Mutating a minibinder against a Bradyrhizobium DUF6894 protein

The site on this DUF6894 domain-containing protein from Bradyrhizobium posed a mixed chemical problem. Its hydrophobic side chains invited burial, but they lay among acidic and polar groups that are costly to shield from water without a partner. Every structure and effect reported here was computed, not measured.

Target sequence: MPRYYFNIHNGHPFEDRVGEDLPDEEAAWKNALLLTRDIEDVLAPGGAWRLEVIKTDGSPLYRIDIKAERANDAPSNSATPGDSDSPDG

Starting binder, 86 residues: QLILTRRPRLRPEVDKGGEIKTVRFELSGTFTSSSEEEVRRAERMLAYVRRKFKSLSKIGKLSEEAENQFYEVILAIRRLIRRLRQ

In silico complex, binder last:
């Protein structure tokens, strides 16, 4: 079975040095989705996470970027400015 | 950092600012067979760690390093469950 590595970056890198033997790239994608659910459980406004699935040759196979931001920080050409009174998350 | 013991424990290490800078996990188990009992035990460990990750993150006291240590342990337990089911 091919081996895949599941790295994350949240401002501090973590490199998966063990890896997971999975039958194919579809299985690697499904495993990545399971791991993103763990990340989403703890994602707050202003948070950013990157998950990368890496093959044994070191090349990236998949990349999932998860970014949460307050709407008033985003570029906007709207005539109606954001009126969010969002608390910290 | 994963430390194997007979009983799972979560040991947060709080820095001088009150932030949880690192966490240490003491997870134990001899997983030598692919029994349903071992799978359920590992799943209970996973649920415990995920619940603590969520609760500590909600109060906003986890450093980026502590978050990554939670992720590392979750990844290791999910990996263990997969091996036990094979």
């Amino acid at each position: 079975m091919p081996r895949y590595y599941f790295n994350i970056h949240n401002g501090h890198p973590f490199e998966d040095r063990v890896g997971e033997d999975l039958p194919d790239e579809e299985a690697a994608w499904k495993n990545a989705l399971l791991l993103t659910r763990d990340i989403e459980d703890v994602l707050a406004p202003g948070g950013a996470w990157r998950l990368e699935v890496i093959k044994t040759d070191g090349s990236p196979l998949y990349r999932i970027d998860i970014k949460a931001e307050r709407a008033n920080d985003a570029p906007s050409n709207s005539a109606t400015p954001g009126d969010s009174d969002s608390p910290d998350g | 950092q994963l430390i194997l013991t007979r009983r799972p424990r979560l040991r947060p290490e709080v820095d001088k600012g009150g932030e949880i800078k690192t966490v240490r996990f003491e997870l134990s188990g001899t997983f030598t067979s692919s029994s349903e009992e071992e799978v359920r035990r590992a799943e209970r460990m996973l649920a415990y760690v995920r619940r603590k990750f969520k609760s500590l993150s909600k109060i906003g006291k986890l450093s980026e390093e502590a978050e990554n240590q939670f992720y590392e342990v979750i990844l290791a337990i999910r990996r263990l469950i997969r091996r036990l089911r094979q």

The binder met the target with two helices, the first carrying positions 50 to 57 and the second positions 64 to 82. Each round mutated the working design, the best one so far.

Under Asn68Met/Glu72Trp, predicted affinity fell sharply, and the model could not place the binder reliably. Both original residues had rested on target Phe14, and Asn68 had also hydrogen-bonded to target Asn10 and the His12 backbone. Methionine cannot replace those bonds, although either mutation could have been responsible.

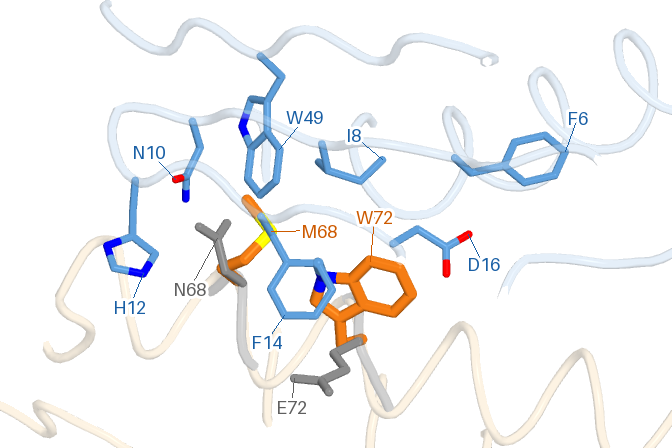
Asn68Met/Glu72Trp near target Asn10, His12 and Phe14, with old side chains gray, new ones orange and target residues blue. Only one of the repeated predictions is pictured each time, with dashes for its possible hydrogen bonds; a bond that most other predictions lack is treated as absent in the text.

In the model, Glu67Ile appeared to leave the binder far worse at binding, with no dependable pose. Glu67 had hydrogen-bonded to target Asn10 while lying against Trp49. A branched hydrocarbon probably suited that partly polar spot poorly.

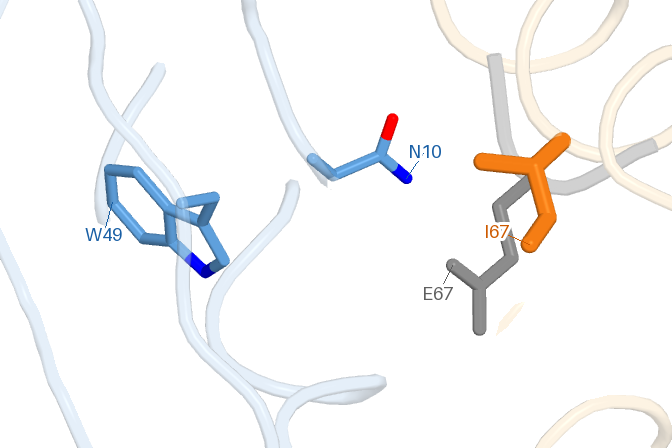
Glu67Ile beside target Asn10 and Trp49.

With Glu67Gln/Leu75Tyr, predicted binding came out weaker than for the working design. Gln67 preserved the glutamate's contacts. Tyr75 kept leucine's packing on target Phe14, Asp16 and Leu35, reached Phe6 and hydrogen-bonded to Asp16, while binder Arg79 lost its bond to the target Gly19 backbone. The larger ring may have disturbed its neighbor, but neither mutation was tested alone.

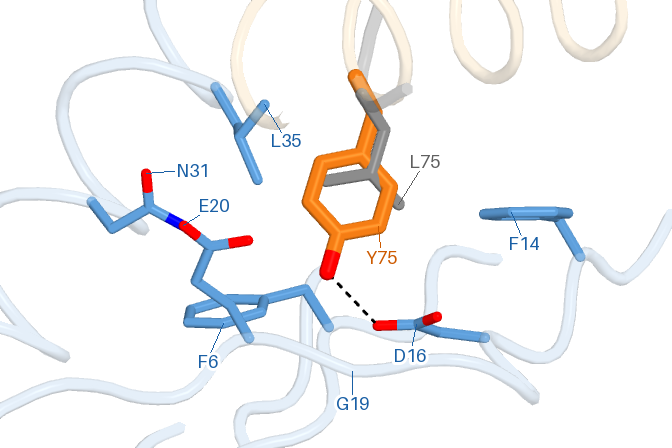
Leu75Tyr among target Phe6, Phe14, Asp16 and Leu35.

With Glu67Asp/Arg82Glu, modelled binding weakened greatly and the pose became uncertain. Arg82 had formed a salt bridge with target Glu20 and a hydrogen bond with Asn31, so glutamate there would face a like charge. The shorter Asp67 might also have fallen short of target Asn10.

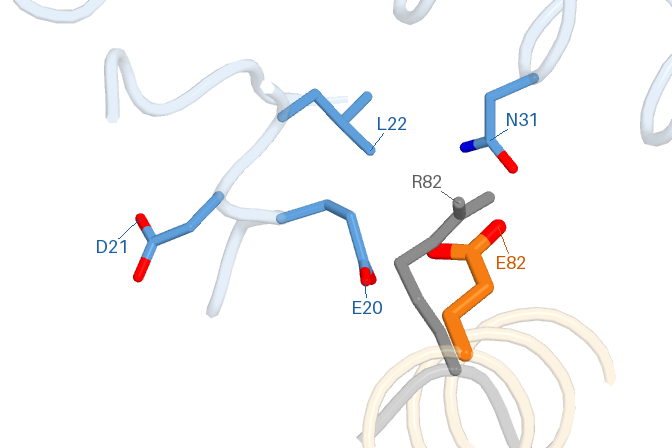
Arg82Glu, overlaid on the earlier pose, near target Glu20 and Asn31.

Predicted engagement by the Lys54Ile/Tyr71Phe/Arg78Gln/Gln86Phe variant waned severely, leaving no credible complex. Positions 54 and 86 had only grazed the target. Likelier causes were the loss of the Tyr71 hydroxyl, which had bonded to the target Phe6 backbone, and of the Arg78 salt bridge to target Asp38.

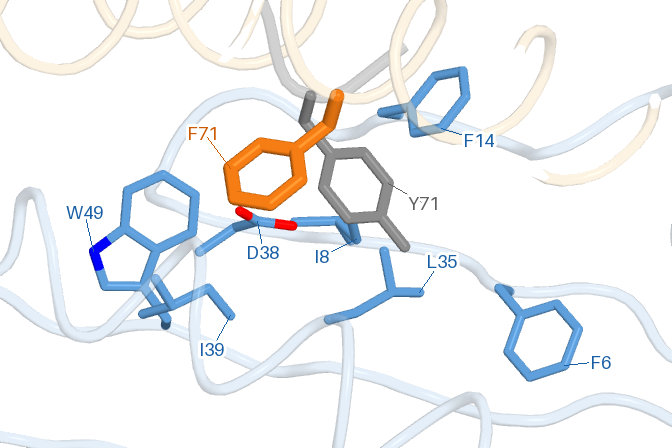
Tyr71Phe among target Phe6, Ile8, Phe14 and Leu35.

The Phe53Met/Glu65Leu/Glu67Ser/Arg82Gln variant was predicted to bind worse. Met53 still covered target Val42 and Leu65 settled against target His12. However, Ser67 traded target Asn10 and Trp49 for Val42, and Gln82 touched Glu20 without a salt bridge. The new packing apparently did not repay the lost polar bonds.

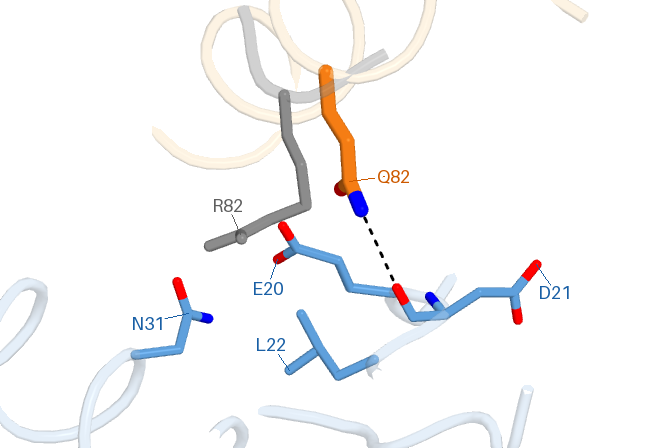
Arg82Gln near target Glu20, Leu22 and Asn31.

Under Arg78Leu, computed affinity went down. Leucine found target Leu34 and Leu35 but gave up the salt bridge to Asp38. This single mutation suggested that pairing with the acid was worth more than nearby hydrophobic contact.

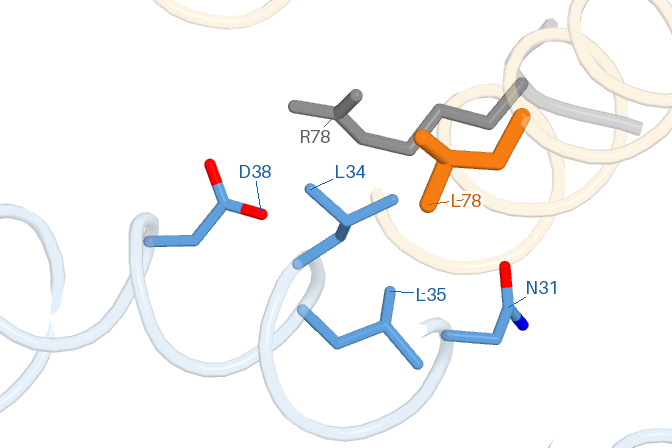
Arg78Leu beside target Leu34, Leu35 and Asp38.

Tyr71Glu/Arg79Thr appeared to leave the binder much worse at binding in the model, which found no convincing placement. Glutamate would put a charge where tyrosine had packed against target Ile8, Phe14 and Leu35. Threonine could not reproduce the Arg79 salt bridges to target Asp16 and Glu20. Either was a plausible cause.

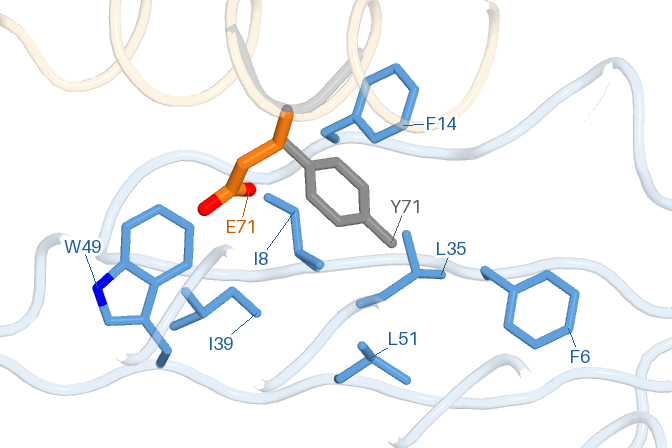
Tyr71Glu, overlaid on the earlier pose, among target Ile8, Phe14 and Leu35.

With Tyr71Ile/Ile74Asn/Leu75Met/Arg79Thr, predicted binding came out far weaker, without a settled pose. The mutations removed the ring at 71, made the contact of 74 with target Asp38 polar, reshaped 75 and neutralized 79. Too much of the second helix changed to single out a cause.

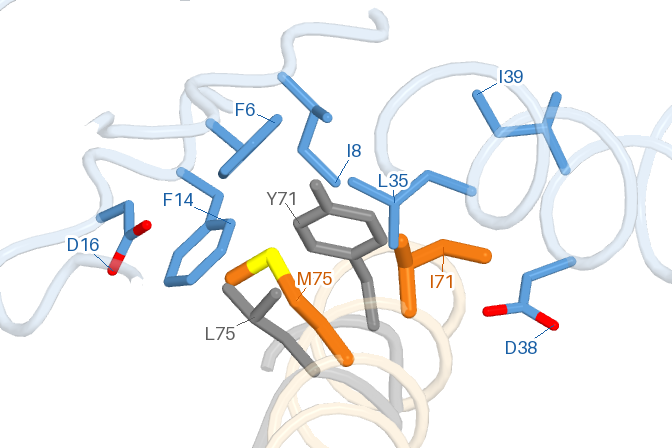
Tyr71Ile and Leu75Met near target Ile8, Phe14 and Leu35.

With Arg50Gly/Glu72Asp/Arg79Lys/Arg83His, modelled binding weakened drastically and no reliable complex emerged. Glycine erased the Arg50 salt bridges to target Asp38 and Asp41 and may have loosened the first helix. Lys79 kept its charge but offered fewer hydrogen-bond donors, Asp72 shortened a side chain resting on target Phe14, and Arg83 had lacked a lasting contact.

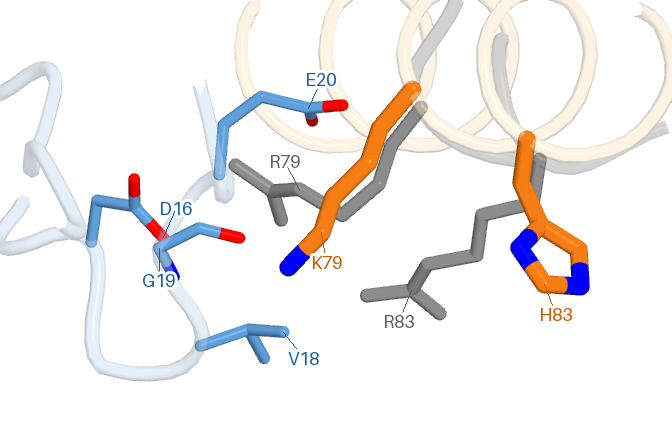
Arg79Lys and Arg83His, overlaid on the earlier pose, near target Asp16, Val18 and Glu20.

Predicted engagement by the Arg50Glu/Arg82Tyr/Arg83Met/Gln86Pro variant dropped steeply, again with an unresolved pose. Glu50 would face target Asp38 and Asp41, and Tyr82 could not form a salt bridge with Glu20. Stripping three positive charges from a binder facing an acidic surface was a likely explanation.

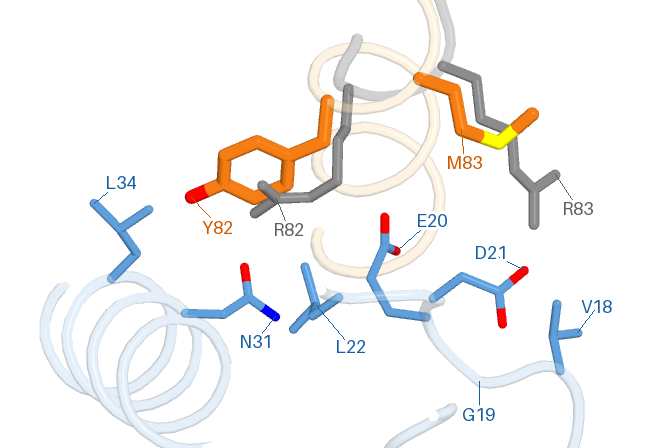
Arg82Tyr and Arg83Met, overlaid on the earlier pose, near target Glu20, Leu22 and Asn31.

The Leu75Asn variant was predicted to bind far worse and could not be positioned with confidence. Leucine had fitted against target Phe14, Asp16 and Leu35. The similarly sized amide presumably lost hydrophobic packing and was costly to bury.

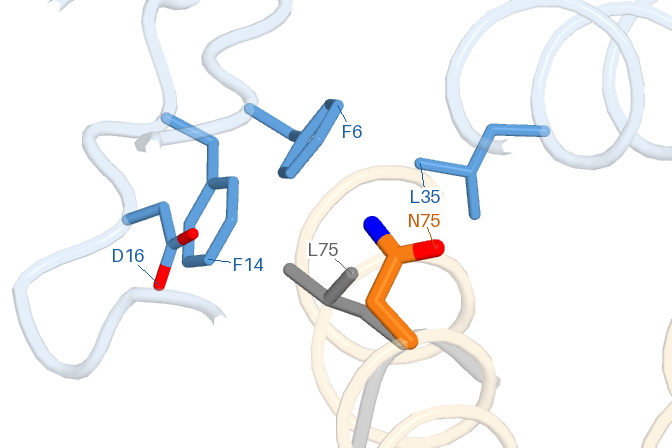
Leu75Asn, overlaid on the earlier pose, near target Phe14, Asp16 and Leu35.

Under Glu72Trp alone, expected affinity went down. Tryptophan kept target Phe14 and added Val18, but binder Leu75 lost its own contact with Phe14, perhaps through crowding. The decline was milder than with Asn68Met/Glu72Trp, implying that Asn68 had contributed. The starting sequence was still the working design.

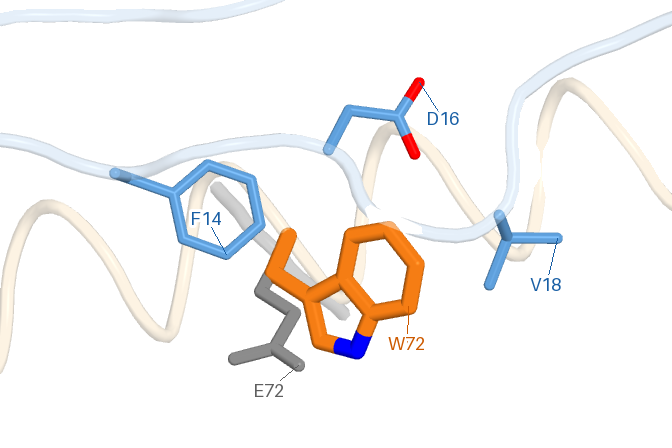
Glu72Trp beside target Phe14 and Val18.

In the model, Pro12Leu/Ser57Tyr appeared to leave the binder better at binding, and it became the working design. Ser57 had hydrogen-bonded to the target Val42 backbone. Tyrosine still packed on Val42 but reached across to bond with Asn10, and binder Arg50 gained a bond to the target Asp38 backbone. Binder position 12, in a strand, made no stable contact either way, so Tyr57 was the likelier contributor, though it was not isolated.

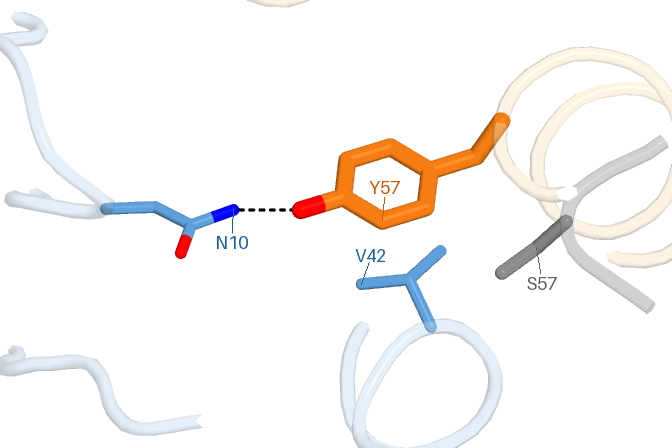
Ser57Tyr with target Asn10 and Val42.

With Tyr57Arg, predicted binding came out weaker than for the working design. Arginine retained target Val42 but lost the hydrogen bond to Asn10. Length alone seemed insufficient, perhaps because a rigid ring held its polar tip in place better.

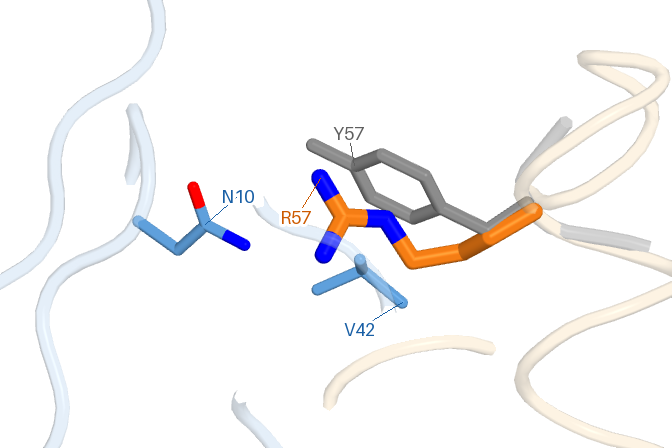
Tyr57Arg with target Asn10 and Val42.

With Tyr71Trp, modelled binding improved, and the mutation was carried forward. In the working design Tyr71 no longer bonded to target Phe6 and simply packed on Ile8, Phe14 and Ile39. Tryptophan kept those contacts and extended to Asp38, Val42 and Trp49, while binder Tyr57 also reached target Trp49. Fuller occupation of this hydrophobic hollow apparently outweighed some contacts that binder Leu46 and Arg50 lost with target Asp38.

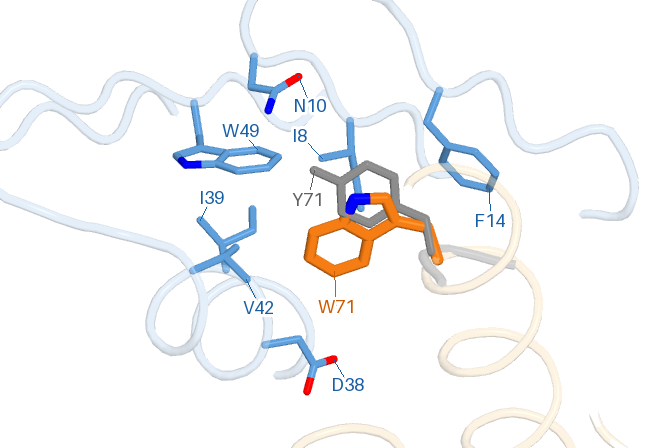
Tyr71Trp among target Ile8, Phe14, Ile39, Val42 and Trp49.

Computed engagement by the Arg50His/Tyr57Ile/Arg79Trp/Arg82Ser variant waned markedly. His50 offered target Asp38 a hydrogen bond in place of two salt bridges, Ile57 lost target Asn10 and Val42, and Ser82 merely brushed Asn31. Trp79 spread over target Phe6, Glu20, Asn31 and Leu35, and binder Arg83 took over the Glu20 salt bridge, but these gains evidently fell short.

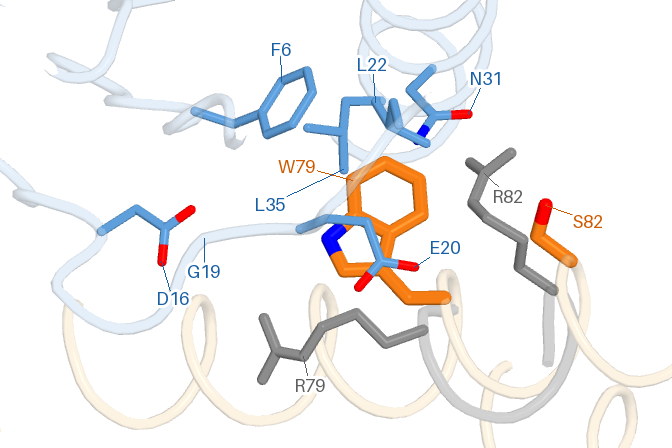
Arg79Trp and Arg82Ser near target Phe6, Glu20, Asn31 and Leu35.

The Thr5Ser/Pro8Gly/Ser34Lys/Val73Ile variant was predicted to bind better and became the working design. The first three positions lay in binder loops and the fourth in the second helix. None held a persistent target contact before or after, so the contacts did not explain the gain.

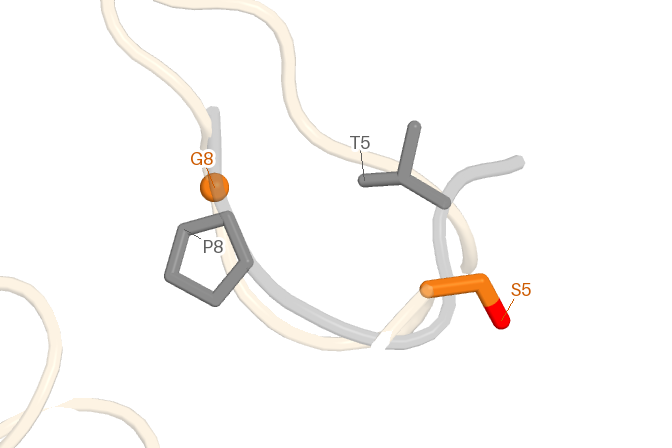
Thr5Ser and Pro8Gly, with no target residue close enough to draw.

Under Arg50His/Tyr57Asn, predicted affinity went down a long way. His50 still hydrogen-bonded to target Asp38 but lost the salt bridges to Asp38 and Asp41 and the bond to the Arg37 backbone. Asn57 left target Asn10, Val42 and Trp49 altogether, and binder Lys54 slipped off Asp41. The first helix thus lost both ionic and aromatic contacts, whose shares could not be separated.

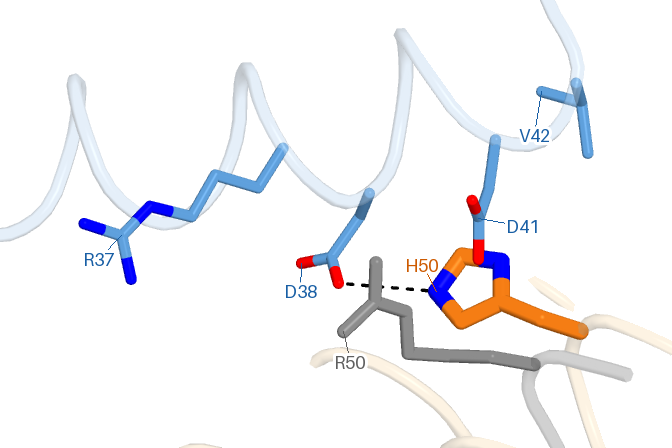
Arg50His near target Arg37, Asp38 and Asp41.

The best design overall carried Thr5Ser/Pro8Gly/Pro12Leu/Ser34Lys/Ser57Tyr/Tyr71Trp/Val73Ile. It had a confidently modelled interface and was predicted to bind far better than the start.

Final sequence: QLILSRRGRLRLEVDKGGEIKTVRFELSGTFTSKSEEEVRRAERMLAYVRRKFKSLYKIGKLSEEAENQFWEIILAIRRLIRRLRQ

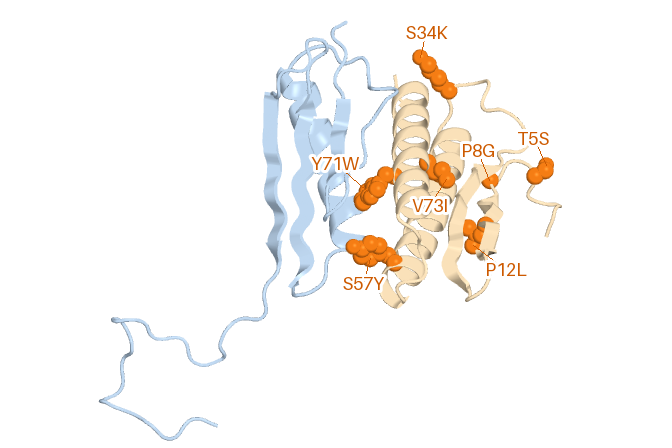
The final complex, with the target pale blue, the binder pale orange and side chains that differ from the start as orange spheres.

The predictions favored a hydrophobic center ringed by polar partners. At the center, they preferred tryptophan at binder position 71, over target Ile8, Phe14, Ile39, Val42 and Trp49, and leucine at 75, against target Phe14 and Leu35. Tyrosine at 57 combined packing with a hydrogen bond to target Asn10, while binder Glu67 and Asn68 bonded along the target loop from Asn10 to Pro13.

Around that center, the predictions favored arginine at binder 50 and 78 for target Asp38 and Asp41, and at 79 and 82 near target Glu20, although only Arg78 was tested alone. They disfavored removing or reversing those charges, placing isoleucine at 67, asparagine at 75 or arginine at 57, and crowding target Phe14 with tryptophan at 72. Added bulk paid off in the model where it filled hydrophobic space, but not where it displaced a neighbor's contact.